# Substitutions in an antibody Fv modelled against Tolumonas SufE

The target is the Fe-S metabolism associated protein SufE from Tolumonas.

Target sequence: MTELFDFTVHFPVGAGTALDENHVRQLLADANSWEERYRQLLLLAKQVPSVPQLWRHPDHEVGGCESRVWLLLCRDDAGKYHFAVDSESRIVKALLITILAAANHQTADKIHRIQVASYLAELGFAQHITLSRTNGLQAVWKKMSDFCASFA

Starting Fv, numbered sequentially along each chain: VH: QVQLVESGPALVKPTQTLTLTCSFSGFSLYTVGIGISWIRQPPGKALEWLALILPNDKKFYSSSLKTRLTISKDTSKSQVVLTMTNMDPVDTATYYCARLSFWLSPRSPGFDLWGRGTLVTVSS VL: QPVLTQPPSASGTPGQRVTISCSGSSSYIGSRVISWYQQVPGTAPKLLIYGDNKRRSGVPDRFSGSKSATSASLAISGLQSEDEADYYCAAFDGSLNLDTVFGGGTKLTVL

Predicted structure:
């Protein structure tokens, strides 16, 4: 068991979980300032378990990010896609978790319809995300999108 | 499009080292919830599991054959390689590369994708 | 002695229900996860049942699996001529060695 990753136990983010898109939207909508929204982002990162050290392997590391980022990808027998993320940066992890709240446990069609830039703007992040963080988020999203585009 | 293909077929002499390459497409080991195994089948006989490699590079071997086996991967090339030393005529078999899928949970494994197999003949 | 024992052969007529057993110790059946494979001669095996009793997507619902502490069973209802094949059980150790042990196989003949 310790050699194998279990999405059902270690990463409760996305459709059918406590940290789905609607819950994340409400959490951030209740913030009245960028400072409070930033605080909520950091608290969000704390709520999600770390990816175990055994699974922070170079093959799962996403290039093009200022901080180290790991992305674990899986497709289930029903054709839904599952993701887990971790980062040495708590804010990068939290931003990725907001994306996963919308994308996780979904079909490829649903995932491909997500407009990540618009989504993050709706959550209040467009003017507060640095260029380097934007590039890192785009690199992660590209890997997620490419995975869903493959015929597994 | 989703497939695994074993190298070969191969004819080896006793004591030689066998090297087999599994090339796969339509998925990658940049994912989790899967692994790649080698499984062999002597003519007219049962399937025998040999080895497993996981995406995090952990490796597992048949206890009876582990001193003769080495499994490795190149994730960027979508390849897994098996090396088996000191081949003997009893090792004559069809060798399969197969994907072991767990999907979301270790409680649901199955070999859901198999190569067509490659014949390895060991004769003096 | 093989650690997973299957009958070497089984037979039935079209429309019948047949059951193929896979027997072993609790350490090879009860504590492991069972899967079932169909192998048409000259071809690679095909996954039918995984996770003890879950049917692979695309496998007809007339195939089902069950497990007890020392035995697993594959049942095929409404037997059809295309079901004639070799059938293997497999037991996966998810806890320690992550190894798989296969049964000896059962040749199913459709009469």
């Amino acid at each position: 068991m310790t050699e194998l990753f279990d999405f059902t136990v270690h990463f409760p983010v996305g459709a059918g979980t406590a940290l789905d898109e609607n819950h994340v939207r409400q959490l951030l909508a209740d913030a009245n300032s960028w400072e409070e929204r930033y605080r909520q982002l950091l608290l969000l990162a704390k709520q999600v378990p770390s990816v175990p050290q055994l699974w922070r392997h170079p093959d799962h590391e996403v290039g093009g990010c200022e901080s180290r980022v790991w992305l674990l990808l899986c497709r289930d027998d029903a054709g839904k896609y599952h993701f887990a993320v971790d980062s040495e940066s708590r804010i990068v992890k939290a931003l990725l978790i907001t994306i996963l709240a919308a994308a996780n446990h979904q079909t490829a069609d649903k995932i491909h319809r997500i407009q990540v830039a618009s989504y993050l703007a709706e959550l209040g992040f467009a003017q507060h995300i640095t260029l380097s963080r934007t590039n890192g988020l785009q690199a992660v999203w590209k890997k997620m999108s490419d995975f869903c585009a493959s015929f597994a | 499009q989703v497939q695994l293909v074993e190298s070969g077929p191969a004819l080896v002499k006793p004591t030689q080292t066998l090297t087999l390459t599994c090339s796969f497409s339509g998925f990658s080991l940049y994912t989790v919830g899967i692994g790649i195994s080698w499984i062999r089948q002597p003519p007219g006989k049962a399937l025998e599991w040999l080895a497993l490699i996981l995406p995090n590079d952990k490796k597992f071997y048949s206890s009876s054959l582990k001193t003769r086996l080495t499994i490795s991967k190149d994730t960027s090339k979508s390849q897994v390689v098996l090396t088996m030393t000191n081949m003997d005529p009893v090792d004559t078999a069809t060798y399969y590369c197969a994907r072991l899928s767990f999907w979301l949970s270790p409680r649901s494994p199955g070999f859901d994708l198999w190569g067509r197999g490659t014949l390895v003949t060991v004769s003096s | 002695q093989p650690v997973l024992t299957q009958p070497p052969s089984a037979s039935g007529t079209p429309g019948q229900r047949v059951t193929i057993s896979c027997s072993g110790s609790s350490s090879y059946i009860g504590s492991r996860v069972i899967s079932w494979y169909q192998q048409v001669p000259g071809t690679a095996p095909k996954l039918l049942i995984y996770g003890d009793n879950k049917r692979r997507s695309g496998v007809p619902d007339r195939f089902s699996g069950s497990k007890s502490a020392t035995s697993a069973s594959l049942a095929i209802s409404g037997l059809q001529s295309e079901d004639e094949a070799d059938y293997y059980c497999a037991a996966f150790d998810g806890s320690l060695n992550l190894d798989t042990v296969f049964g000896g196989g059962t040749k199913l003949t459709v009469l």

Every structure and every effect on binding described here comes from computation rather than experiment.

## CDR-H3 and CDR-H1

The first variant carries VH P109→A, at a CDR-H3 proline that makes no lasting contact with the target. Predicted target engagement improves relative to the starting design. The alanine makes no lasting contact either, but VH S105 gains a hydrogen bond to target D6 and VL Y50 settles against target D77, while VH D57 and VH T75 let go of target H57 and D59, respectively. Removing the proline ring probably lets the loop seat differently. This variant becomes the running best.

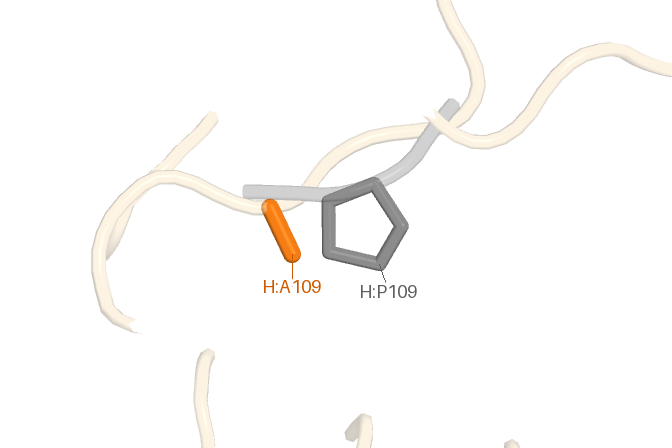
VH P109→A, with the old side chain gray and the new one orange; target residues, blue in close-ups, are too distant to appear here. In every panel, a dashed line is a polar contact in that particular model; only those that persist from model to model count as bonds in the text.

The next variant combines VH T31→S, VH G33→P and VL L98→A. In CDR-H1, T31 rests on target F147 and G33 has no steady partner, while L98 of CDR-L3 lies against target L4. By the model's reckoning, this is a weaker binder than the running best. VH S31 keeps target F147, and VH P33 reaches target F7 and C74. VL A98 loses target L4, although VL L96 moves in on it. Stripping a large hydrophobic side chain from VL 98 is a plausible cost, but the three substitutions cannot be separated.

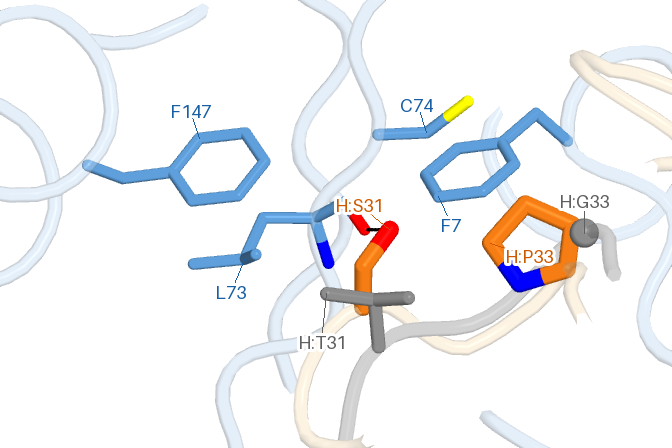
VH T31→S and G33→P with target F7, L73, C74 and F147.

## CDR-H2 and the edges of the site

VH Y30→F, VH L54→D and VL R56→D come together. VH Y30 leans on target D59 and has a backbone hydrogen bond with target H60, VH L54 covers target L4, and VL R56 forms a salt bridge with target D77. For this binder, the predicted association is strongly disfavored relative to the running best. The Fv can no longer be placed reliably, so there are no new contacts to read. Either aspartate could be responsible, since one puts a charge beside a leucine and the other turns an attraction into a likely repulsion.

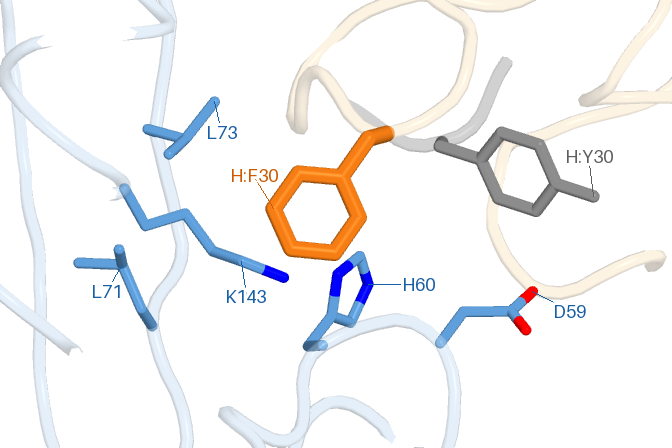
VH Y30→F with target D59, H60, L71, L73 and K143.

VH L54→V, on its own, shortens the CDR-H2 leucine that covers target L4. Following this substitution, the Fv is expected to bind about as tightly as the running best. Valine only grazes target L4, so keeping the position hydrophobic seems sufficient in this background. The running best retains leucine.

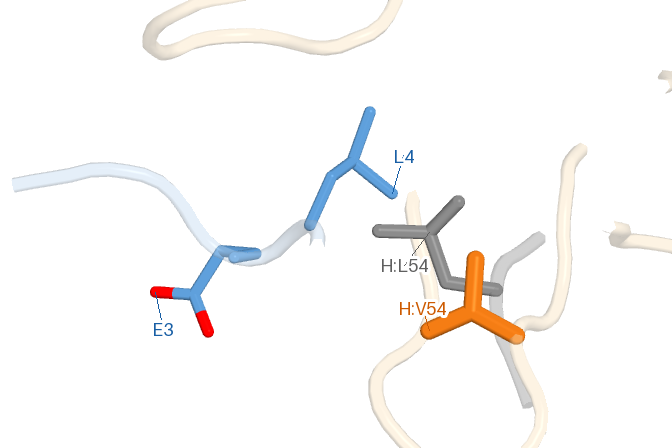
VH L54→V with target E3 and L4.

## The CDR3 loops and the target's N-terminal segment

Next come VH S101→A, VH S105→N and VL G94→Y. VH S101 has no steady target contact, VH S105 hydrogen-bonds to target D6, and VL G94 brushes target L4. The computed effect is better engagement than the running best, and all three are carried forward.

The new side chains do little directly: VH A101 stays off the target, VH N105 only skims target D6, and VL Y94 lightly touches target T2 and L4. Elsewhere, VH W103 now lies on target strand residues C74 and R75, while VL Y50 and VL R56 lose their hydrogen bond, packing and salt bridge with target D77. Better seating of the tryptophan may outweigh those losses, though no single substitution can take the credit.

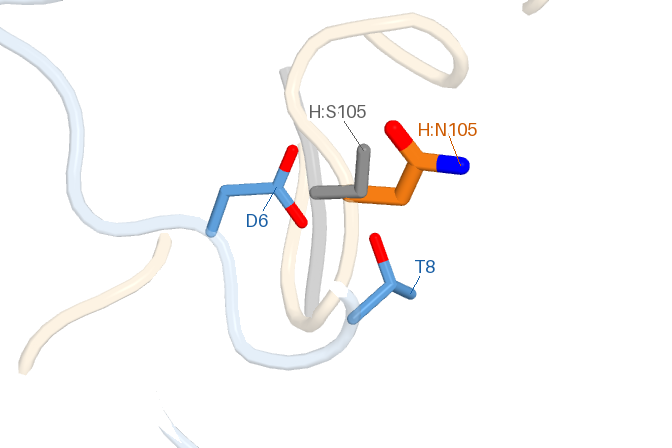
VH S105→N with target D6 and T8.

VH F102→I, W103→K and P106→K all fall in CDR-H3. The phenylalanine touches target L4, the tryptophan spans target C74, R75 and D76, and the proline sits against target L4 and D6. The model makes this a far weaker binder than the running best and finds no dependable bound arrangement. Lysines might seem suited to the nearby aspartates, but flexible, charged chains probably cannot replace the packing surface of these rings.

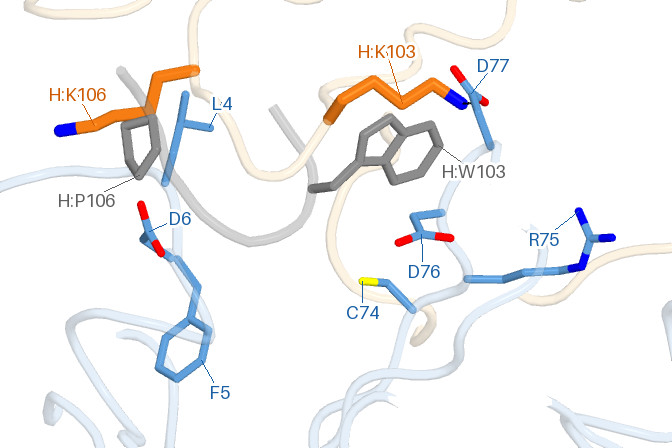
VH W103→K and P106→K with target L4, D6 and C74 through D77.

## Around target W55 and D77

VH V32→L enlarges a CDR-H1 valine that nestles among target F7, W55 and L72 and makes a main-chain hydrogen bond with target L73. With leucine here, the modelled association is strongly disfavored relative to the running best. Leucine keeps those contacts and adds target F5 and H60, but the salt bridge from VH R107 to target D6 disappears. The pocket probably fits a compact side chain, and a longer one may reach more neighbors at the price of disturbing the surrounding interface.

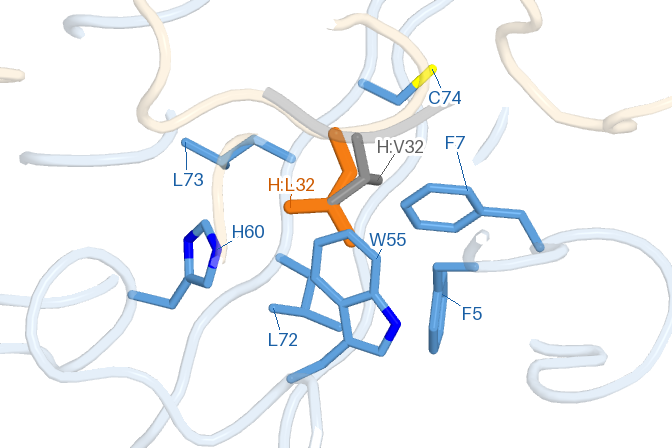
VH V32→L with target F5, F7, W55, H60, L72 and L73.

VL R56→G removes a CDR-L2 arginine that by now only brushes target D77. After this substitution, the Fv is predicted to bind much less tightly than the running best. Glycine has no steady contact, and so small a change in contacts does not explain the size of the drop. Longer-range attraction to the acidic target loop may matter, or glycine may loosen CDR-L2.

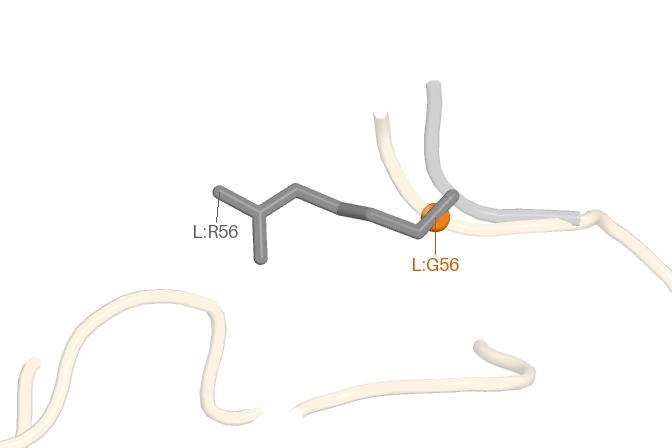
VL R56→G, with the old binder laid onto the new pose and no target residue near enough to draw.

Another variant joins VH P55→D, VH N105→D and VL L98→G. VH P55 rests on target W55, VH N105 skims target D6, and VL L98 lies across target E3 and L4. Computed engagement falls far below the running best, and no trustworthy complex emerges. Each substitution has a possible cost: a carboxylate against an aromatic ring, another near an aspartate, and lost hydrophobic cover for target L4.

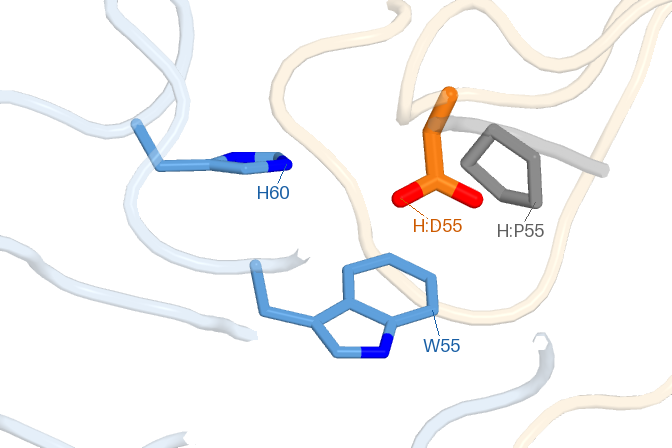
VH P55→D with target W55 and H60.

VH V32→R is then combined with VL Y94→L and VL S95→K. The valine occupies the pocket formed by target F7, W55 and L72, whereas VL Y94 just reaches target T2 and L4, and VL S95 target M1 and T2. By the model's reckoning, this variant binds far more weakly than the running best.

VH R32 loses the pocket and the main-chain hydrogen bond, merely grazing target L73, C74 and R75, and the new VL residues remain peripheral. VH W103 comes off target C74 and R75, and VH L104 stops packing against target F7. Gains elsewhere, including a restored salt bridge from VL R56 to target D77, do not compensate. Given the leucine result at VH 32, the long, charged arginine is the likeliest cause.

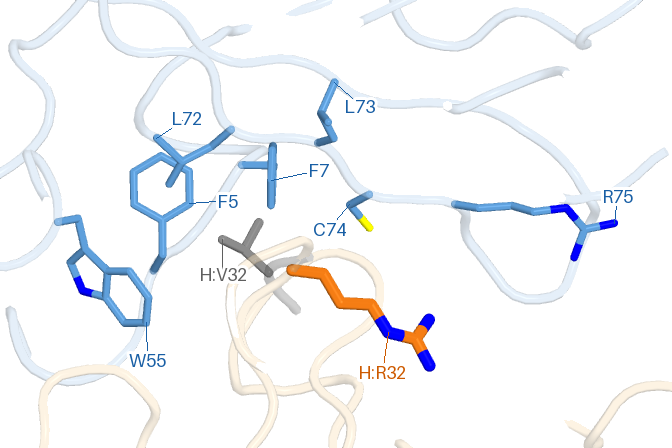
VH V32→R with target F5, F7, W55 and L72 through R75.

## Around target E3 and L4, and CDR-L1

VL L98→F replaces the CDR-L3 leucine lying across target E3 and L4. For the binder carrying it, predicted association is favored over the running best. Phenylalanine touches the same residues, so its broader ring presumably covers them more fully. That would fit the poorer predictions for variants that included alanine or glycine here. The substitution is carried forward.

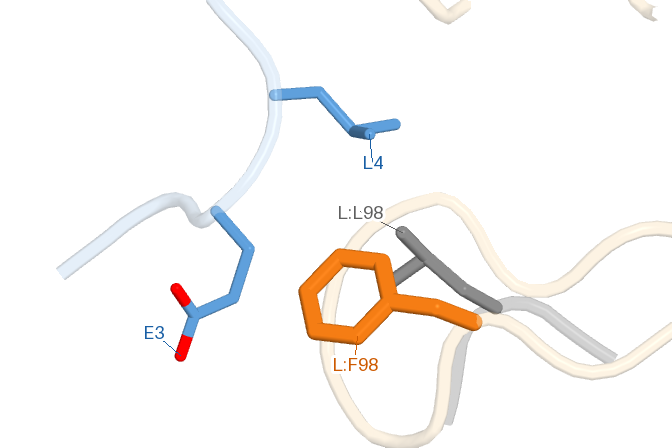
VL L98→F with target E3 and L4.

VH L54→V returns in this new background, where the leucine still sits on target L4. This time the Fv is expected to bind less tightly than the running best. Valine makes only glancing contact with target E3 and L4. Its shorter reach apparently matters more after the intervening substitutions, so a change that is neutral in one design need not be neutral in another.

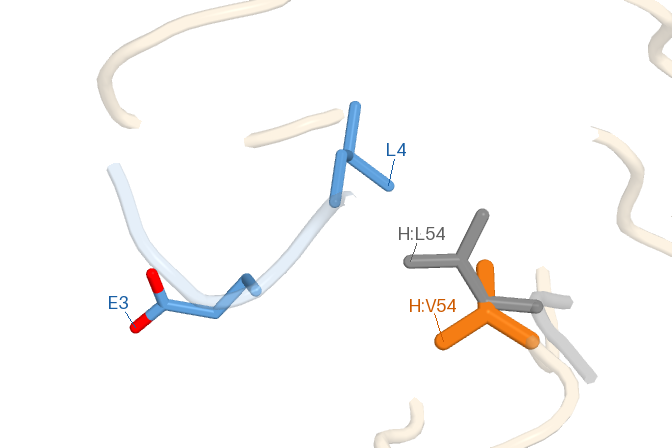
VH L54→V beside target E3 and L4.

The same VH L54→V is next joined by VH S108→Q and VL Y28→I. VH L54 contacts target L4, but neither S108 in CDR-H3 nor Y28 in CDR-L1 has a steady target partner. Predicted engagement is greatly reduced relative to the running best. Valine again grazes target L4 and the other new residues stay off the target. Elsewhere, VH Y30 and VL Y50 regain hydrogen bonds with target H60 and D77, respectively, and VH N105 closes on target D6. These contacts do not account for so large a loss.

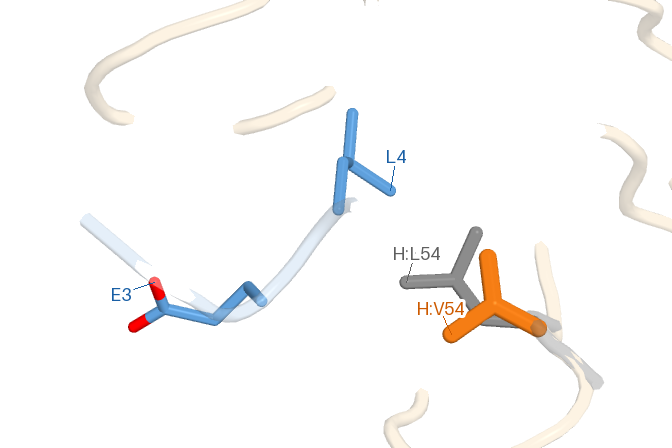
The VH L54→V site with target E3 and L4.

VL Y28→I alone changes just that CDR-L1 tyrosine, which makes no lasting contact with the target. The model finds a far weaker binder than the running best. Isoleucine makes no contact either, so the interface offers no explanation, though the aromatic ring may support neighboring VL loops. This substitution could account for much of the preceding variant's loss.

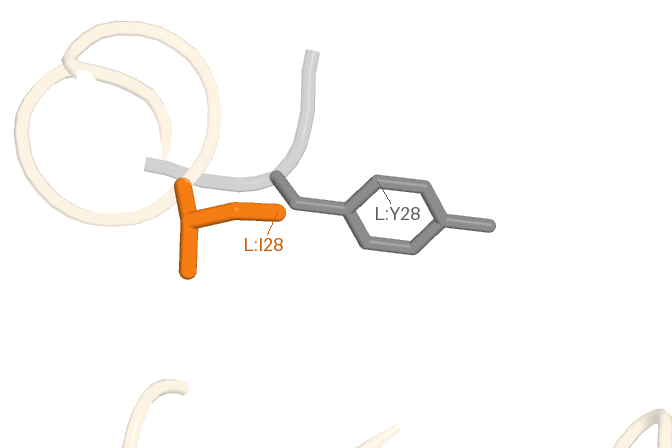
VL Y28→I, with no target residue near enough to draw.

## The interface as a whole

The best design carries VH S101→A, S105→N and P109→A with VL G94→Y and L98→F. It is predicted to bind far better than the starting Fv, and its interface is modelled with confidence.

Its sequence: VH: QVQLVESGPALVKPTQTLTLTCSFSGFSLYTVGIGISWIRQPPGKALEWLALILPNDKKFYSSSLKTRLTISKDTSKSQVVLTMTNMDPVDTATYYCARLAFWLNPRSAGFDLWGRGTLVTVSS VL: QPVLTQPPSASGTPGQRVTISCSGSSSYIGSRVISWYQQVPGTAPKLLIYGDNKRRSGVPDRFSGSKSATSASLAISGLQSEDEADYYCAAFDYSLNFDTVFGGGTKLTVL

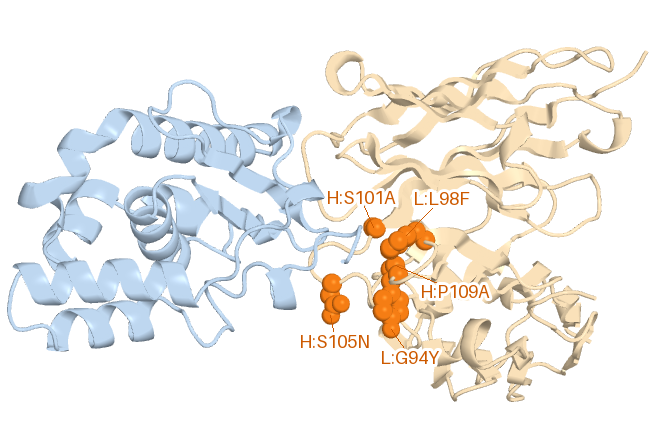
The whole final complex, with the target pale blue, the binder pale orange and side chains that differ from the start as orange spheres.

The predictions favor hydrophobic cover around target L4, supplied by VH L54, F102 and P106 and by VL F92 and F98. Phenylalanine does better than leucine at VL 98, and leucine is safer than valine at VH 54. At VH 32 they favor a compact valine, tucked among target F5, F7, W55 and L72 and bonded through its main chain to target L73. In CDR-H3, they favor keeping the broad ring of VH W103 along target C74 through D77, and VH L104 paired with the backbone of target F7. VH R99 and R107 add salt bridges to target D77 and D6, respectively.

The predictions argue against longer side chains at VH 32 and, on the evidence of combined substitutions, against charges at the hydrophobic contacts or small residues at VL 98. They also favor alanine over proline at VH 109 and keeping VL Y28 and VL R56, positions that matter despite little or no direct contact with the target.